Substitutions in a minibinder against a VbhA domain-containing antitoxin

The target is an antitoxin VbhA domain-containing protein from Rhizobiaceae.

Target sequence: MSWKSKVIGCFGNVDSSSRTLDEGNARDLILEAKIAGASFEELEREMVWNLYRKGATREQMDKQIDHARRLWSPS

Starting binder sequence: SLYKLLVPPKVAREIVLEVEYLMRKFNPEDPDDYEDIVELTLNRAAKLAPDKRKEIEIAIKLVIAEKIKERQ

In silico complex, binder last:
Amino acid sequence: MSWKSKVIGCFGNVDSSSRTLDEGNARDLILEAKIAGASFEELEREMVWNLYRKGATREQMDKQIDHARRLWSPS
Amino acid sequence: SLYKLLVPPKVAREIVLEVEYLMRKFNPEDPDDYEDIVELTLNRAAKLAPDKRKEIEIAIKLVIAEKIKERQ
């Protein structure tokens, strides 16, 4: 339950200024998911579900997912 | 196709776009994922025609079936 329950808080906020949530919180969530053994695909599915429930457009979801993918991949 | 007879063209187009998008994230042959695709699509498409919710649900299922056949 731990990291899955935090996804809506990190990626589900659709306030007026941005489709991207607090990057620090997103990095912490991704680290927690990785420690729990989750794959990026698992995170992506949770993001789709939560963003859909918040009314995000497909473009908004893809932008947030792409951002999460970059944070997931070390560079 | 039969789903085009159930709902207005605008709704049918939205159903197809949503199903195509969600099938990239979910596996429609997995029963739990199938239910997610239907529910998520219905939540979006029913906003366009709230009084046609049952027709929309049937149309979604027909579109998913059509897309699965295309994967053969």

All structures and binding changes here are computed rather than measured, and reflect how a structure prediction model rates each mutant's interface.

The first mutant carries R44Q in helix 3 of the binder, where arginine lies against target Y52 and hydrogen bonds to the backbone of target A56. Predicted binding is about the same, so the starting design remains the parent sequence, on which further mutants are built. Glutamine keeps the Y52 contact without the hydrogen bond, while binder K25 gains contact with target I65 and binder L22 loses target Y52. The bond to A56 seems dispensable in this background.

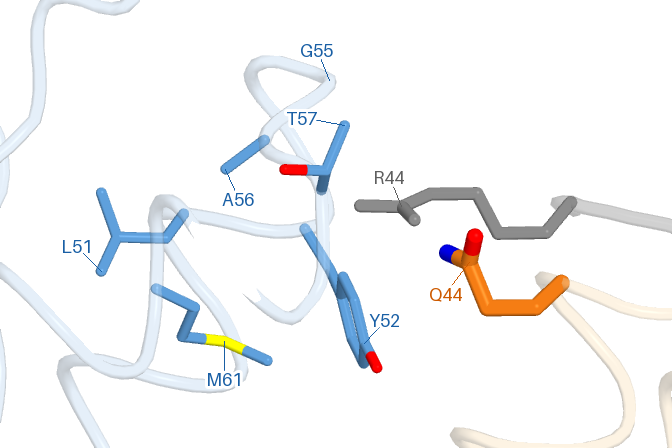
R44Q is shown with the old side chain in gray, the new one in orange, and target residues including Y52, G55 and A56 in blue. Dashes in these pictures mark polar contacts in a single prediction; the discussion ignores those that don't recur across predictions.

L17A and Y21E are made together in binder helix 2. L17 only grazes target R58, whereas Y21 rests on target R58, M61 and D62 and hydrogen bonds to D62. The pair is predicted to diminish binding and is dropped. The model cannot place this mutant reliably. Trading an aromatic ring for a negative charge beside D62 is a plausible cause, but the two effects cannot be separated.

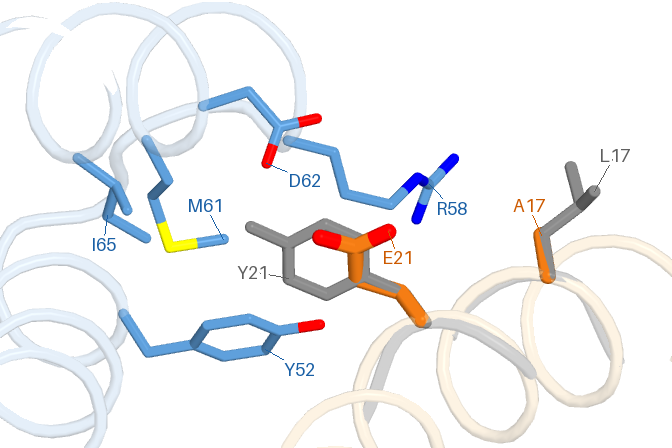
L17A and Y21E are laid onto the parent's pose, beside target Y52, R58, M61, D62 and I65.

Another mutant combines L17W with L22F, replacing the binder leucines that brush target R58 and sit against target Y52, respectively. The result is a predicted loss, and the parent sequence stands. There is no trustworthy pose to inspect, though either larger ring might crowd the face of helix 2.

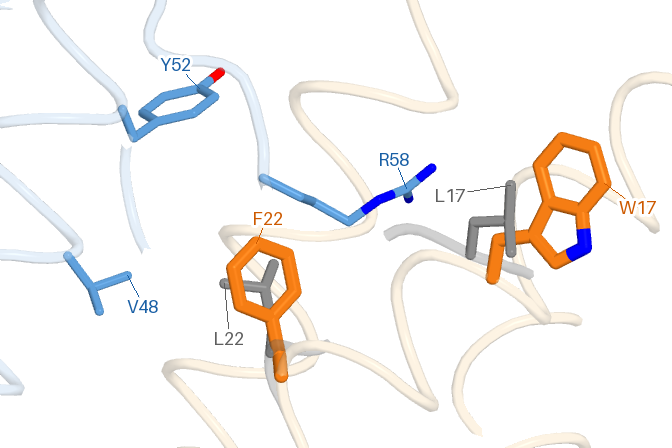
L17W and L22F appear with target V48, Y52 and R58.

L22W alone changes the binder leucine next to target Y52. It is predicted to diminish binding and is set aside. The placement of the binder is uncertain, but as a single substitution it suggests that position 22 has little room for a bulky ring.

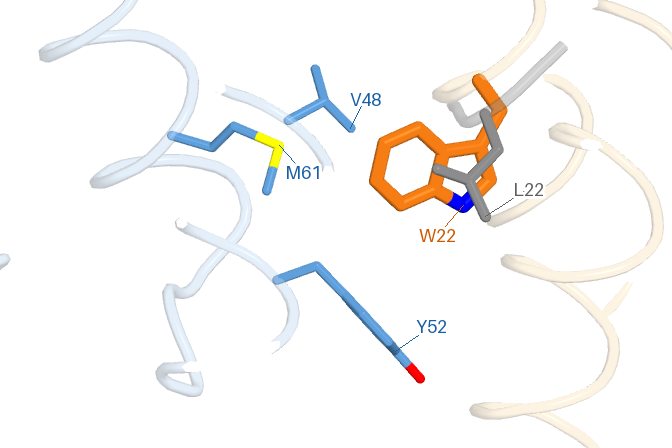
L22W is shown near target V48, Y52 and M61.

Y21F removes the hydroxyl from the binder tyrosine that contacts target R58 and M61 and hydrogen bonds to target D62. Predicted binding holds roughly level, and tyrosine is retained. The hydroxyl may therefore matter little, although the modelled complex is too uncertain to show whether phenylalanine sits the same way.

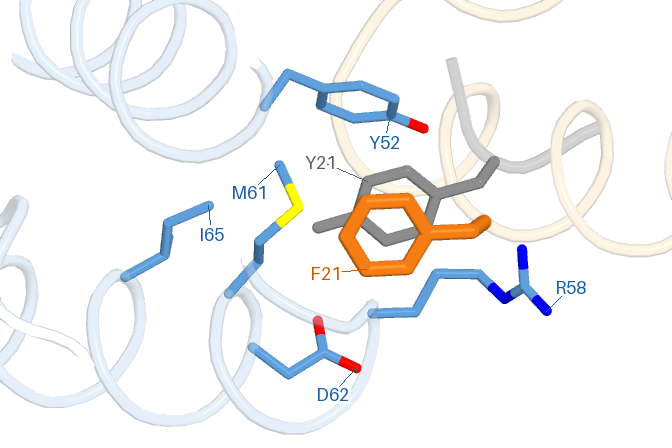
Y21F is drawn among target Y52, R58, M61, D62 and I65.

E18D shortens an acidic side chain in binder helix 2 that hydrogen bonds to target Y52 and forms a salt bridge with target R58. It is predicted to boost binding and enters the parent sequence. Aspartate preserves both interactions and also packs against Y52, while binder L17 now settles against R58. With one methylene fewer, the carboxylate probably reaches the same partners while letting the helix fit more snugly.

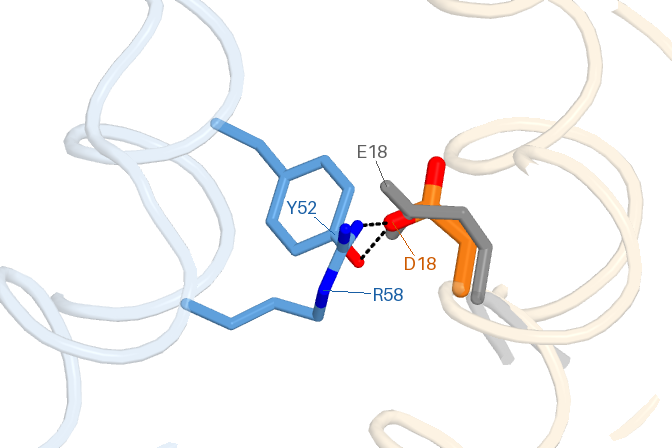
E18D is shown with target Y52 and R58.

In binder helix 3, L40V alters a leucine that lies against target W49 and Y52. There is no appreciable change in predicted binding, and leucine stays. Valine reaches both rings too, so a smaller aliphatic side chain appears sufficient here.

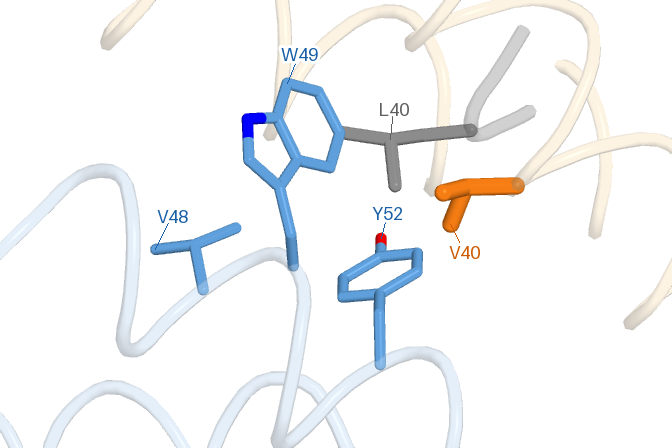
L40V appears beside target V48, W49 and Y52.

D33A, also in binder helix 3, removes the carboxylate that pairs with target R45. Binding is predicted to stay much the same, and the substitution is not adopted. Alanine hardly reaches R45. The salt bridge may contribute little, as is common where water competes for both charges.

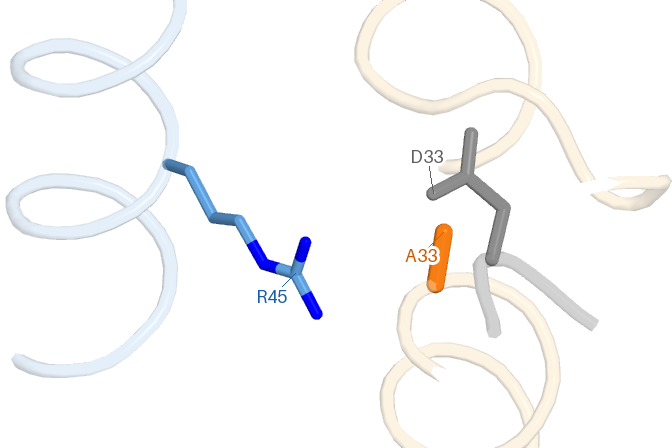
D33A is shown opposite target R45.

Y21L replaces the binder tyrosine that, in the current parent sequence, touches target Y52, R58, M61 and D62 and hydrogen bonds to D62. A predicted loss follows, so tyrosine is kept. The model finds no convincing arrangement for this complex. Since phenylalanine is tolerated and leucine is not, the position probably needs a flat aromatic surface more than hydrophobicity alone.

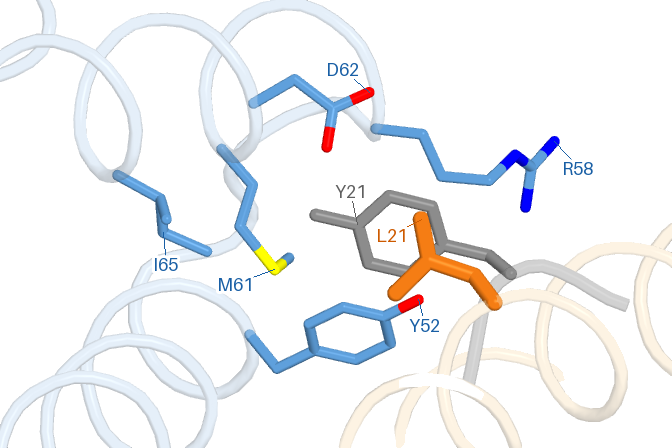
Y21L is drawn with target Y52, R58, M61, D62 and I65.

R44E reverses the charge of the binder arginine that contacts target Y52, bonds to the backbone of target A56 and sits near the similarly charged target R58. Predicted binding is essentially unchanged, and the parent sequence keeps arginine. Glutamate still touches Y52, but the backbone bond disappears, as does the contact of binder L17 with R58. Relief of charge repulsion may offset those losses.

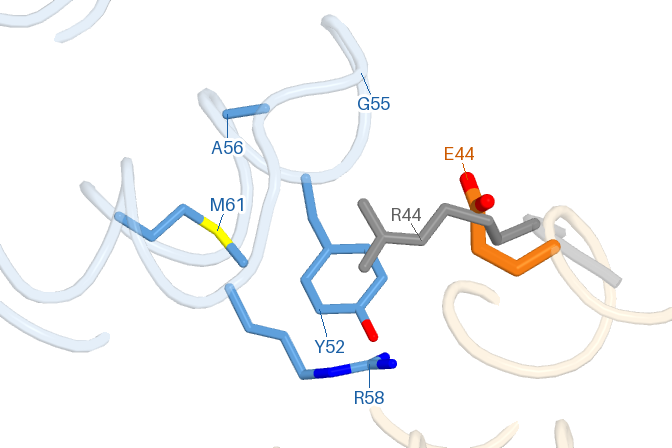
R44E appears with target Y52, G55, A56, R58 and M61.

E39D shortens a glutamate in binder helix 3 that leans on target W49. The prediction is neutral, and the substitution is not carried forward. Aspartate makes no consistent contact with the target, which suggests that position 39 is peripheral.

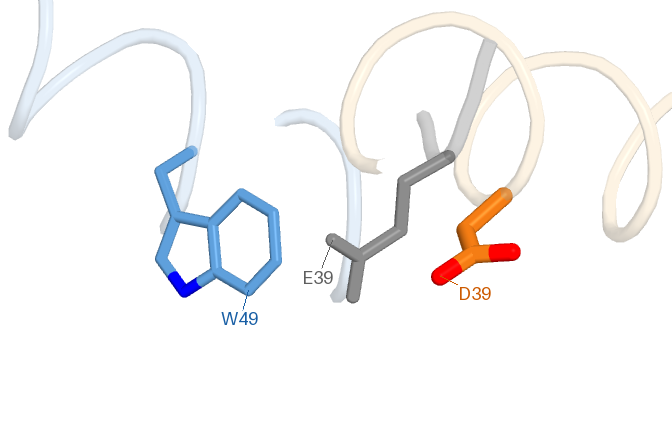
E39D is shown near target W49.

D18F puts an aromatic ring in place of the binder aspartate that packs and hydrogen bonds with target Y52 and pairs with target R58. It is predicted to diminish binding sharply and is discarded. No dependable pose emerges, but phenylalanine can supply neither polar interaction and needs much more space. Together with E18D, this points to a preference for a short, acidic side chain.

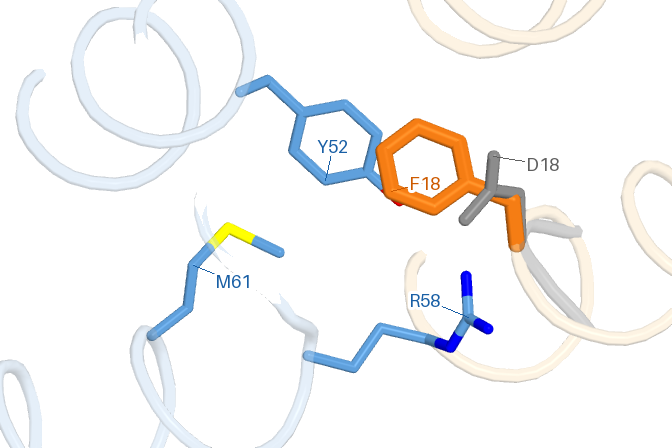
D18F is laid onto the parent's pose, next to target Y52, R58 and M61.

K25F and F26I change adjacent binder residues. K25, in helix 2, forms salt bridges with target E44 and D62, and F26, in the following loop, lies on target R45 and V48. The mutant gives a large predicted gain and becomes the parent sequence. F25 packs against target E44, V48 and I65, while I26 has no persistent contact. In binder helix 3, D33 and I37 now touch target W49, and D36 hydrogen bonds to it. A ring at position 25 may suit the nonpolar patch of V48 and I65 better than a charge does, and a smaller residue at 26 may let helix 3 approach W49. Neither substitution is tested alone, so the credit belongs to the pair.

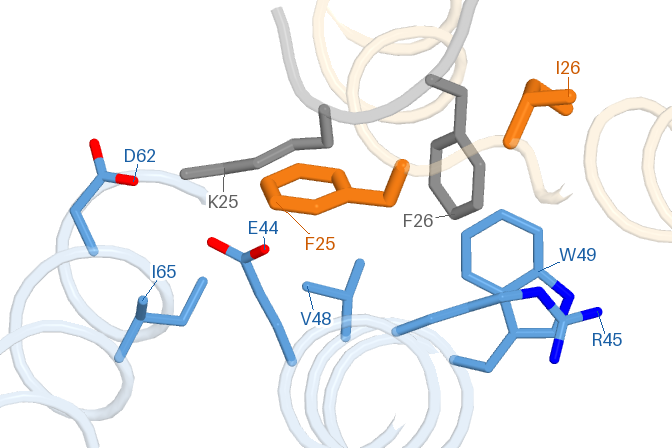
K25F and F26I are shown with target E44, R45, V48, W49, D62 and I65.

L22V trims the binder leucine that contacts target Y52. It is predicted to boost binding and joins the parent sequence. Valine still touches Y52, and the surrounding contacts rearrange. Binder T41 gains a hydrogen bond to Y52, binder R44 to the backbone of Y52, and binder Y21 to the backbone of target D62. In exchange, binder D18 and D36 lose their hydrogen bonds to target Y52 and W49, respectively, and Y21 no longer packs against Y52. A smaller residue probably lets Y52 seat better between the binder helices, consistent with the predicted losses for the mutants carrying tryptophan or phenylalanine here.

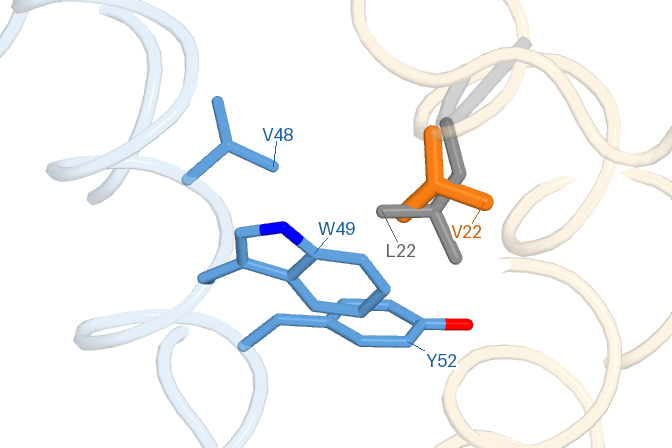
L22V appears with target V48, W49 and Y52.

F25P places proline in binder helix 2, where phenylalanine covers target E44, V48 and I65. The outcome is a large predicted loss, and phenylalanine stays. Proline touches target E44, R45 and V48 but misses I65, and binder I26, D33 and I37 all lose the contact with target W49 that they have in the parent sequence. New interactions of binder D18, V22 and R24 with target Y52, V48 and D62, respectively, do not make up the difference. Both the missing ring and proline's tendency to distort a helix are likely contributors.

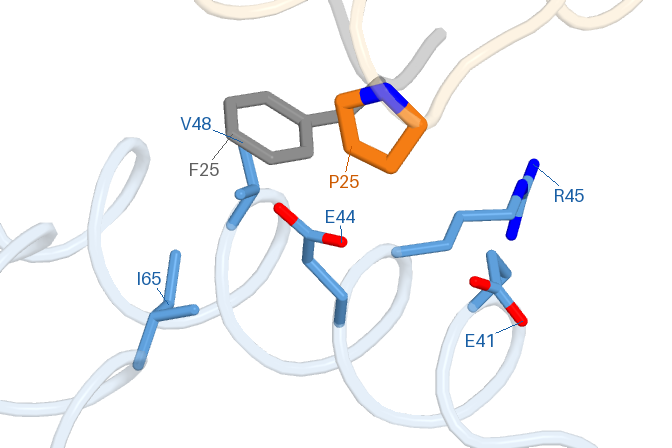
F25P is drawn near target E41, E44, R45, V48 and I65.

R44M replaces the binder arginine that now rests on target Y52 and hydrogen bonds to the backbones of target Y52 and A56, still close to target R58. It is predicted to diminish binding greatly and is rejected. Methionine touches target Y52 and G55 without those bonds, binder T41 loses its bond to Y52, and binder I37 leaves target W49. Glutamine and glutamate also lacked the backbone bonding yet were neutral in earlier parents. Arginine may have become more important as the interface rearranged, or the site may simply prefer a polar residue.

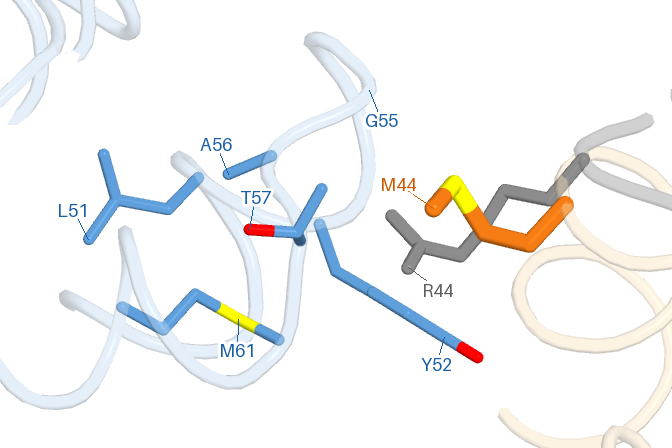
R44M is shown among target L51, Y52, G55, A56, T57 and M61.

The best design overall carries E18D, L22V, K25F and F26I, and shows a large predicted gain over the start, with a confidently modelled interface.

Final binder sequence: SLYKLLVPPKVAREIVLDVEYVMRFINPEDPDDYEDIVELTLNRAAKLAPDKRKEIEIAIKLVIAEKIKERQ

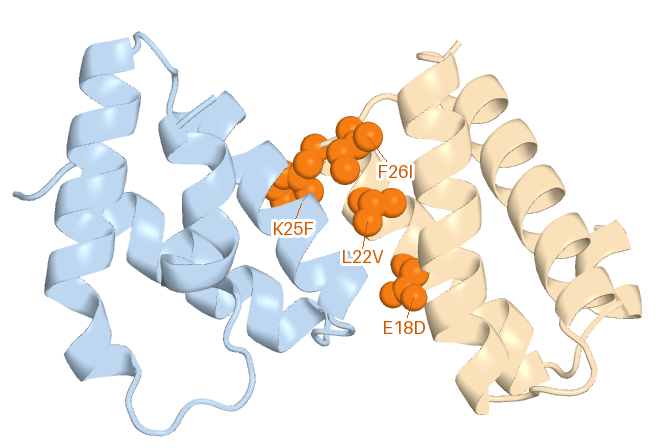
The whole final complex is shown with the target in pale blue, the binder in pale orange, and the side chains changed by E18D, L22V, K25F and F26I as orange spheres.

Against this target, the predictions favor a binder whose helices 2 and 3 gather around target W49, Y52 and R58. On binder helix 2, they favor a short acid at 18 to pair with R58, an aromatic ring at 21 over target R58, M61 and D62, and a small hydrophobic residue at 22 beside Y52. Phenylalanine at 25, facing target V48 and I65, is favored in combination with isoleucine at 26. Binder E14 and L17 also contact R58, though neither is varied alone.

On binder helix 3, D33, D36, I37 and L40 line target W49, while T41 and R44 hydrogen bond to target Y52. Arginine is the best-supported choice at binder position 44 in the final interface. Positions 33, 39 and 40 each tolerate a smaller residue, at least in an earlier parent sequence. The predictions argue against bulky rings at binder positions 18 and 22, a nonaromatic residue at 21, proline at 25 and methionine at 44.